# Reading a minibinder's interface with a RiboL-PSP-HEPN protein

The target is a bacterial RiboL-PSP-HEPN domain-containing protein. Its binding site is a mostly helical stretch near the N-terminus, where aromatic and aliphatic side chains lie between charged ones.

Target sequence: MIPVEKTTFGVPRFLAFIDLGYLNEAVKIAEEVFEVQAREAGNAPDQNQLGNINATRQSLYRSIFISAYACFEQNLDELCNMKREKLACLLKPNDLKDRGIARSIKYAQKALSAAIDTNKKPWVTLELLGSVRNHLVHYGPSFNDSGEHSKLYGRLQNSDLVSLRPMICFDAEQLEKVFDVLLTGVNDFSESMS

Starting binder, 79 residues: MDELIEAQQELAREIAKRDPDDEDVEDLAKAIEYTRMYGLSRPIAEFLKRFAERIIKERPELAEEAQRLLDVVEEIERQ

The two are predicted to dock like this:
């Protein structure tokens, strides 16, 4: 039986879990490949090979992080839309001026009576991750002349989910923790609107 | 289709008896669809285990059905 593709906008909790789960599988597969490449490069006379392997790894892992955060944002929006339709609420998320997860949270709080405290976990961490995604998209992984005075730079020095080397970097274990935080956010958001 | 699908369906039916609009029913319905399509991939297995463990903890009236699902998933993973 061919699957019913029209249900791909089904339950965002399940879909977020599965989409982020497959991104984590991609990280695991890629890390196995990078580890093999690093061992082979250690046996060769070309000292620049390890640097190139690590640059490739980080380009990929930053891209996976950006995709994961976008998945998270889309699932919050979808939860809002499902609850709006169920409640027949006239206010739409697009009627608000905010963007990203701030819009979804504000809409859920004001239109859907959601009990969300943005000053507590996981929301403090999710806001930090959102700032990282925005920095990567707009400025790349580096902090330029203003980077050392950047509020984000200081926050990242104290984070265990992201590394500064000196660029924004992720190892595979950090990405796995990031995925767990994103899933916690989806679940907390969903339960807050029950 | 086998014991894995049956375990998911039984839990979904028991949840639906109490509230047919329960979001847990919707989650399981989608999980059944993906399980039929892809089998028990690692992400699907992890979802089902966490789902079952939450039900056992938070909804003890459903613990028998949730434990059965958890047992079936773990048995398949041992292969």
């Amino acid at each position: 039986m061919i699957p019913v593709e029209k249900t791909t906008f089904g339950v965002p909790r399940f879909l977020a879990f599965i989409d982020l789960g497959y991104l984590n599988e991609a990280v695991k597969i890629a890390e196995e490949v990078f580890e093999v490449q690093a061992r082979e490069a250690g046996n060769a006379p070309d000292q620049n090979q390890l640097g190139n392997i690590n640059a490739t790894r980080q380009s990929l892992y930053r891209s996976i992080f950006i995709s994961a955060y976008a998945c998270f944002e889309q699932n919050l929006d979808e939860l809002c839309n499902m609850k709006r339709e169920k409640l027949a609420c006239l206010l739409k998320p697009n009627d608000l001026k905010d963007r990203g997860i701030a819009r979804s949270i504000k809409y859920a709080q004001k239109a859907l009576s959601a009990a969300i405290d943005t000053n507590k976990k996981p929301w403090v961490t999710l806001e930090l991750l959102g700032s990282v995604r925005n920095h990567l998209v707009h400025y790349g992984p580096s902090f330029n002349d203003s980077g050392e005075h950047s509020k984000l730079y200081g926050r990242l020095q104290n984070s265990d989910l992201v590394s500064l080397r000196p660029m924004i970097c992720f190892d595979a274990e950090q990405l796995e923790k990031v995925f767990d935080v994103l899933l916690t956010g989806v679940n907390d958001f969903s339960e807050s609107m029950s | 289709m086998d014991e894995l699908i049956e375990a998911q369906q039984e839990l979904a039916r028991e949840i639906a008896k109490r509230d047919p609009d329960d979001e847990d029913v919707e989650d399981l319905a989608k999980a059944i669809e993906y399980t039929r399509m892809y089998g028990l991939s690692r992400p699907i297995a992890e979802f089902l285990k966490r789902f079952a463990e939450r039900i056992i903890k938070e909804r003890p009236e459903l613990a028998e059905e949730a434990q059965r699902l958890l047992d079936v998933v773990e048995e398949i993973e041992r292969q």

All structures and outcomes here come from computed predictions, with no affinity measured. Each design mutates the current lead, the best binder so far, and is compared with it.

## The aromatic patch and its charged flanks

What does E26D+F47Y do to the starting binder? E26, on helix 2, only grazes target V11 and M82, while F47, on helix 3, rests against target F14 and F17.

The pair is predicted to improve binding and becomes the current lead. D26 has no lasting contact, and Y47 keeps both aromatic partners. Tyrosine preserves the ring while adding a hydroxyl, but the contacts do not reveal which mutation helps.

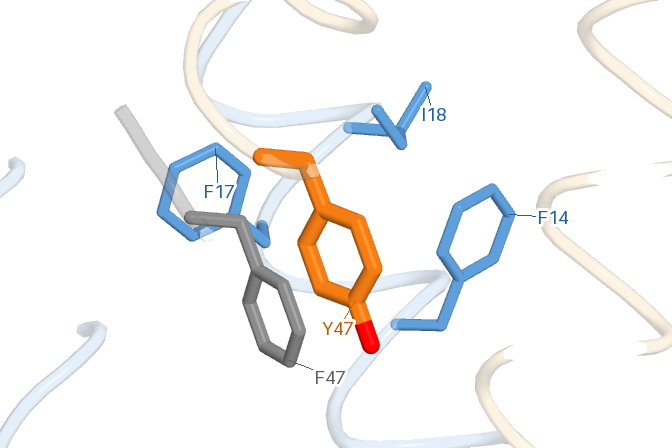
F47Y beside target F14, F17 and I18, with the old side chain gray, the new one orange and target residues blue. Here and below, any dashes link polar atoms that lie close in one sampled model; a bond that most other predictions lack is treated as absent in the text.

How does A12S+R42L fare? A12 has no regular target partner, whereas R42 packs and forms a salt bridge with target E25, close to the like charge of target K28.

This design is computed to be strongly unfavorable, and no reliable bound arrangement emerges. Leucine cannot pair with a carboxylate, so losing the salt bridge is a plausible cause, though A12S could also disturb helix 1.

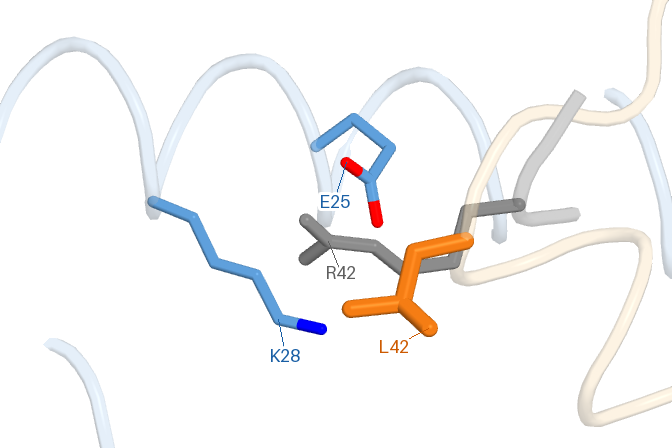
R42L overlaid on the lead's pose, near target E25 and K28.

What happens with E23I+Y47V? E23 lies against target F9 and forms a salt bridge with target R13, and Y47 covers target F14 and F17.

The mutations are predicted to impair binding severely, leaving the binder's placement uncertain. A charge and an aromatic ring disappear together, and either loss could be responsible.

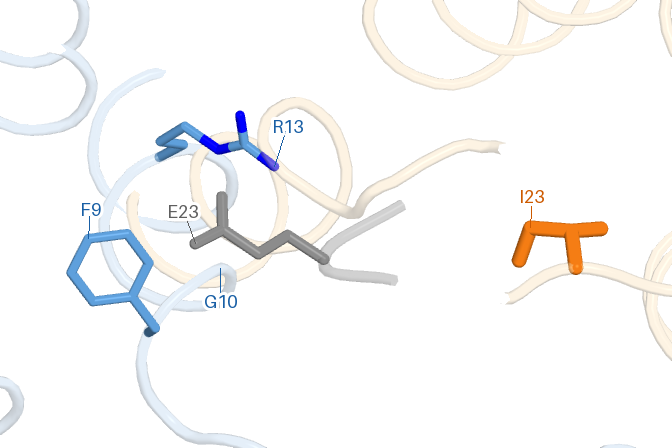
E23I overlaid on the lead's pose, near target F9, G10 and R13.

And what of E23P alone, replacing that same partner of target F9 and R13?

Predicted binding is about unchanged, so the lead keeps E23. P23 only brushes target R13, which suggests that this salt bridge is dispensable here. Proline often fits near the beginning of a helix, which may explain the tolerance.

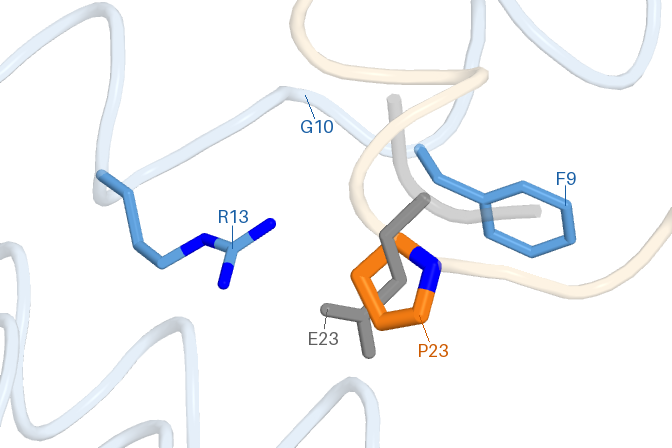
E23P beside target F9, G10 and R13.

## The loop, helix 3 and the periphery

Binder S41, in the loop before helix 3, touches target Y22 and hydrogen-bonds to it. What does S41T change?

It is computed to be roughly neutral and is not kept. The binder shifts, and its R42 no longer sits close to target K28. T41 retains both interactions with target Y22, probably because threonine also carries a hydroxyl.

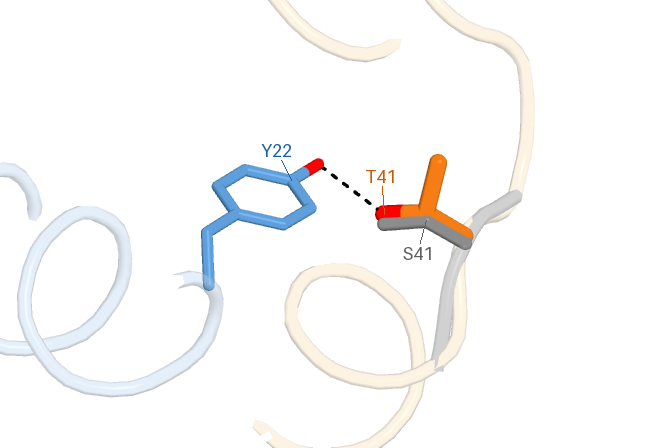
S41T beside target Y22, with the earlier binder overlaid on the new pose.

What is the effect of D2E, at a helix 1 position with no steady target partner?

It is predicted to improve binding and joins the current lead. E2 makes no lasting contact either, so the interface offers no explanation.

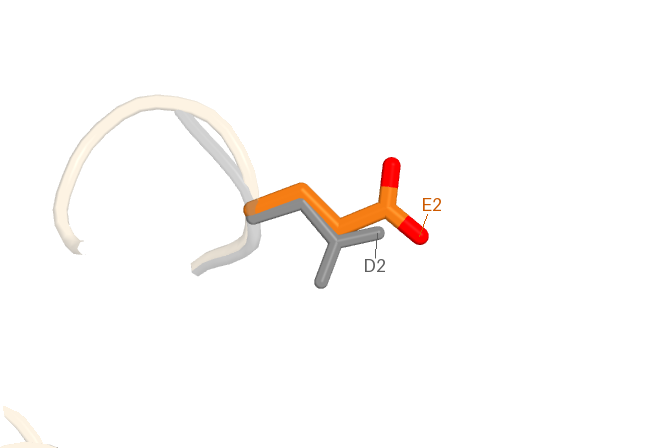
D2E, with the earlier binder overlaid on the new pose and no target residue close enough to draw.

How does helix 3 take P43I+R50N? P43 nestles against target G21, Y22 and E25, and R50 lies on target F17.

The result is computed to be highly unfavorable. I43 keeps proline's partners and adds target F17 and I18, but N50 scarcely reaches F17, and binder S41 stops packing against target Y22. The shorter asparagine, or the loss of proline's compact shape, may outweigh the added contacts.

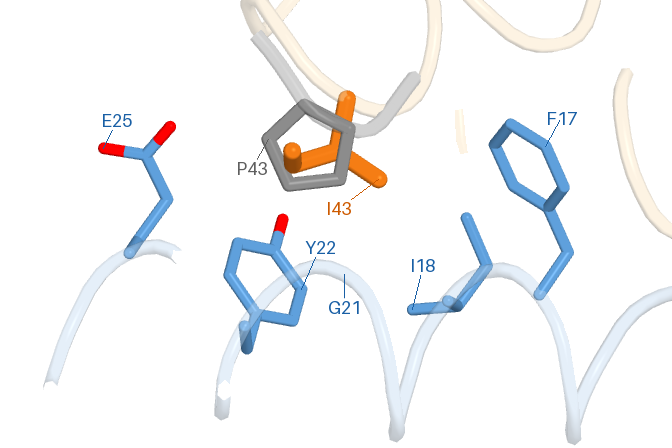
P43I among target F17, I18, G21, Y22 and E25.

Farther along helix 3, K57 has no persistent contact with the target. What does K57R do?

This mutation is predicted to impair binding, and the lead stands. R57 keeps the charge and likewise has no steady partner, leaving the decline unexplained.

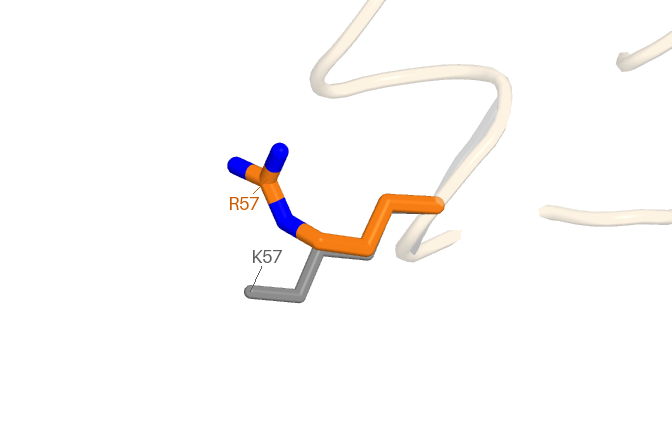
K57R, with the earlier binder overlaid on the new pose and no target residue within drawing range.

## Helix 2 and its neighbors

What follows from K30H+Y34Q? Both original residues lean on target F14, and Y34 also meets target I18.

The pair is predicted to impair binding greatly. H30 hydrogen-bonds to the backbone of target F9 and G10 and touches F9, V11 and F14, while Q34 keeps only F14. Binder D24 also loses its salt bridge to target R13, and binder D27 its contact with target V11. The new hydrogen bonds apparently cannot repay these losses, though neither mutation is tested alone.

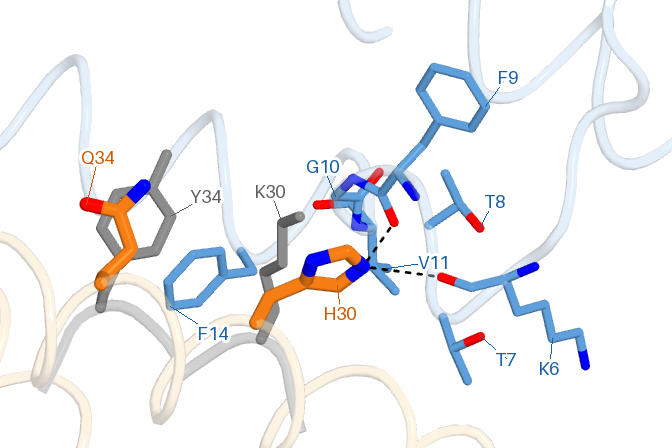
K30H+Y34Q with target residues including F9, G10, V11 and F14.

Where does D27T+K57R rank? D27 touches target V11 and forms a salt bridge with target R13, while K57 has no regular partner.

The design is computed to be favorable, and both mutations enter the current lead. The binder shifts, T27 settles against target G10, and neither it nor binder D24 pairs with target R13. R57 still has no steady contact. Since K57R alone is unfavorable in the same background, D27T is the likely source of the gain, perhaps because a small, uncharged side chain fits well against glycine.

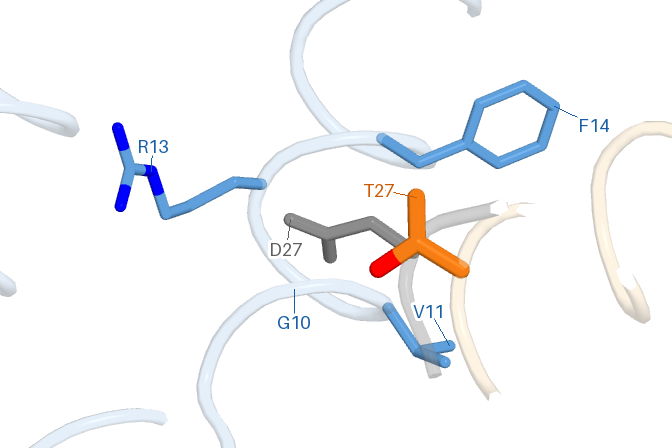
D27T beside target G10, V11, R13 and F14.

In this lead, E23 touches target T8 and hydrogen-bonds to the backbone of target F9, while Y47 still meets target F14 and F17. What does E23I+Y47A do?

It is computed to be very unfavorable, with no dependable model of the complex. Isoleucine's side chain cannot hydrogen-bond and alanine cannot cover two rings, so both mutations may contribute.

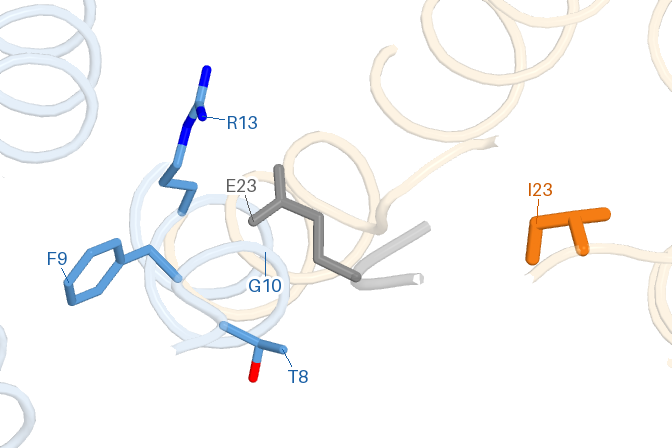
E23I overlaid on the lead's pose, near target T8, F9, G10 and R13.

## The two ends of the interface

How does K30W+P43Q compare? K30 lies across target V11 and F14, and P43 against target G21, Y22 and E25.

These mutations are predicted to impair binding sharply, and the binder cannot be placed with confidence. Both side chains grow, so crowding at either position is a possible cause.

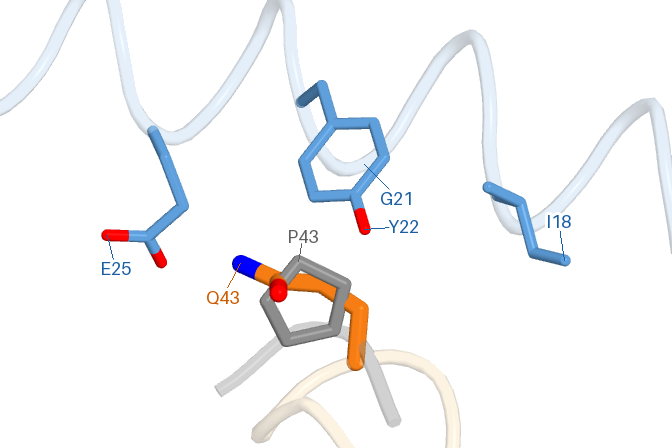
P43Q near target I18, G21, Y22 and E25.

What about E23I+D26E? It replaces the glutamate that meets target T8 and F9, and restores the starting residue at D26, which just skims target T8 and V11.

The combination is computed to be strongly unfavorable and yields no trustworthy pose. Binder Y47 is intact this time, so a large drop does not require losing that ring. The missing hydrogen bond to target F9 may matter, but so may D26E.

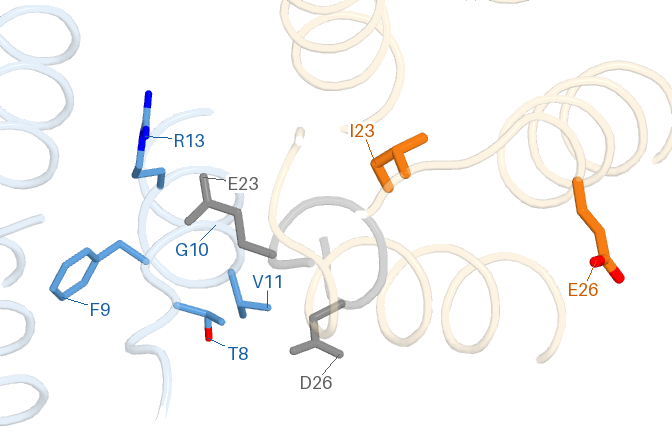
E23I+D26E overlaid on the lead's pose, near target T8, F9, V11 and R13.

What comes of P43Y+Y47F, where P43 adjoins target G21, Y22 and E25, and Y47 rests on target F14 and F17?

The design is predicted to impair binding by a wide margin. Y43 keeps proline's partners and hydrogen-bonds to the backbone of target G21, while F47 adds target F9. The binder shifts, its E23 gaining a salt bridge to target K86 and its R42 losing packing against target E25. Bulk at position 43 may force the move, although the reversal at 47 could share the cost.

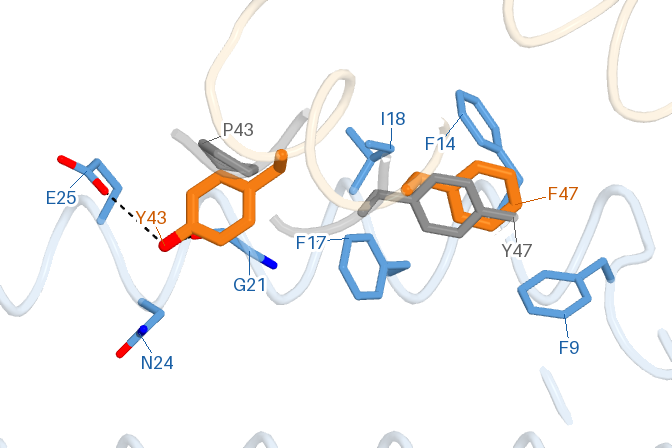
P43Y+Y47F with target residues including F9, F14, F17, G21 and E25.

How does E23A+D26E behave? Again, E23 starts against target T8 and F9, and D26 at the fringe of target T8 and V11.

It too is computed to be highly unfavorable, without a convincing bound arrangement. Alanine fares like isoleucine, which argues against bulk as the cause. Proline's tolerance comes from an earlier lead, so E23 may matter more in the present pose, or the shared D26E may be responsible.

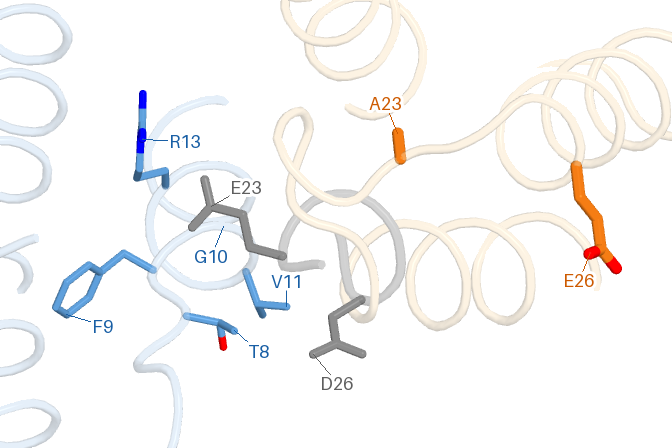
E23A+D26E overlaid on the lead's pose, near target T8, F9, V11 and R13.

What does S41N do, at the serine that both touches and hydrogen-bonds to target Y22?

Predicted binding stays about level, and the lead retains serine. N41 preserves the hydrogen bond without the packing, suggesting that several small polar residues can serve here.

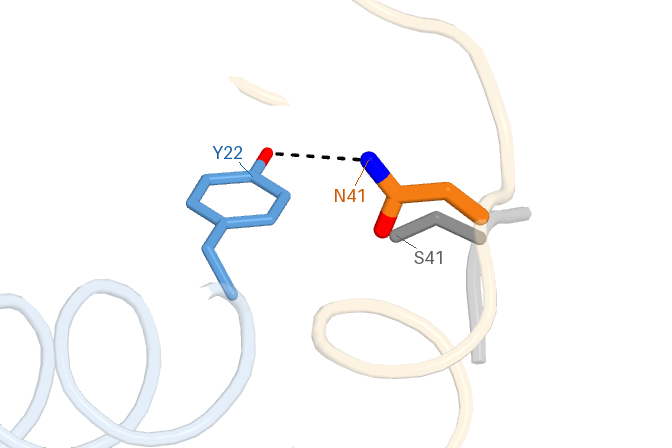
S41N beside target Y22.

## The interface as a whole

The best design carries D2E+E26D+D27T+F47Y+K57R. Together these mutations are predicted to improve binding greatly over the start, with a confidently modelled interface.

Final sequence: MEELIEAQQELAREIAKRDPDDEDVDTLAKAIEYTRMYGLSRPIAEYLKRFAERIIRERPELAEEAQRLLDVVEEIERQ

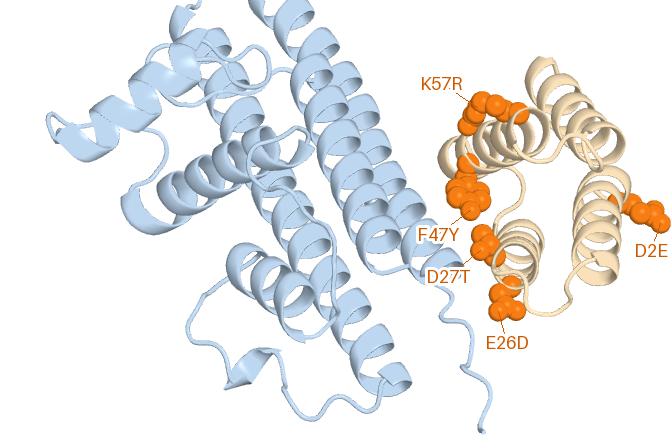
The final complex, with the target pale blue, the binder pale orange and side chains that differ from the start as orange spheres.

The predictions favor a binder that covers target F14, L15, F17 and I18 with aromatic rings at binder positions 34 and 47, supported by small A31 and the long side chains of K30, E46 and R50. At one end, they favor threonine at 27 against target G10, with binder E23 reaching the backbone of target F9 and aspartate retained at 26. At the other, they favor a small hydrogen-bonding residue at 41 for target Y22, arginine at 42 for target E25, and compact proline at 43 against target G21.

They disfavor designs that remove the ring at 34 or 47, enlarge 43, put a ring at 30, shorten 50, remove the charge at 42, or place isoleucine or alanine at 23. Each of these cautions rests on paired mutations, so the cost of any single change remains uncertain.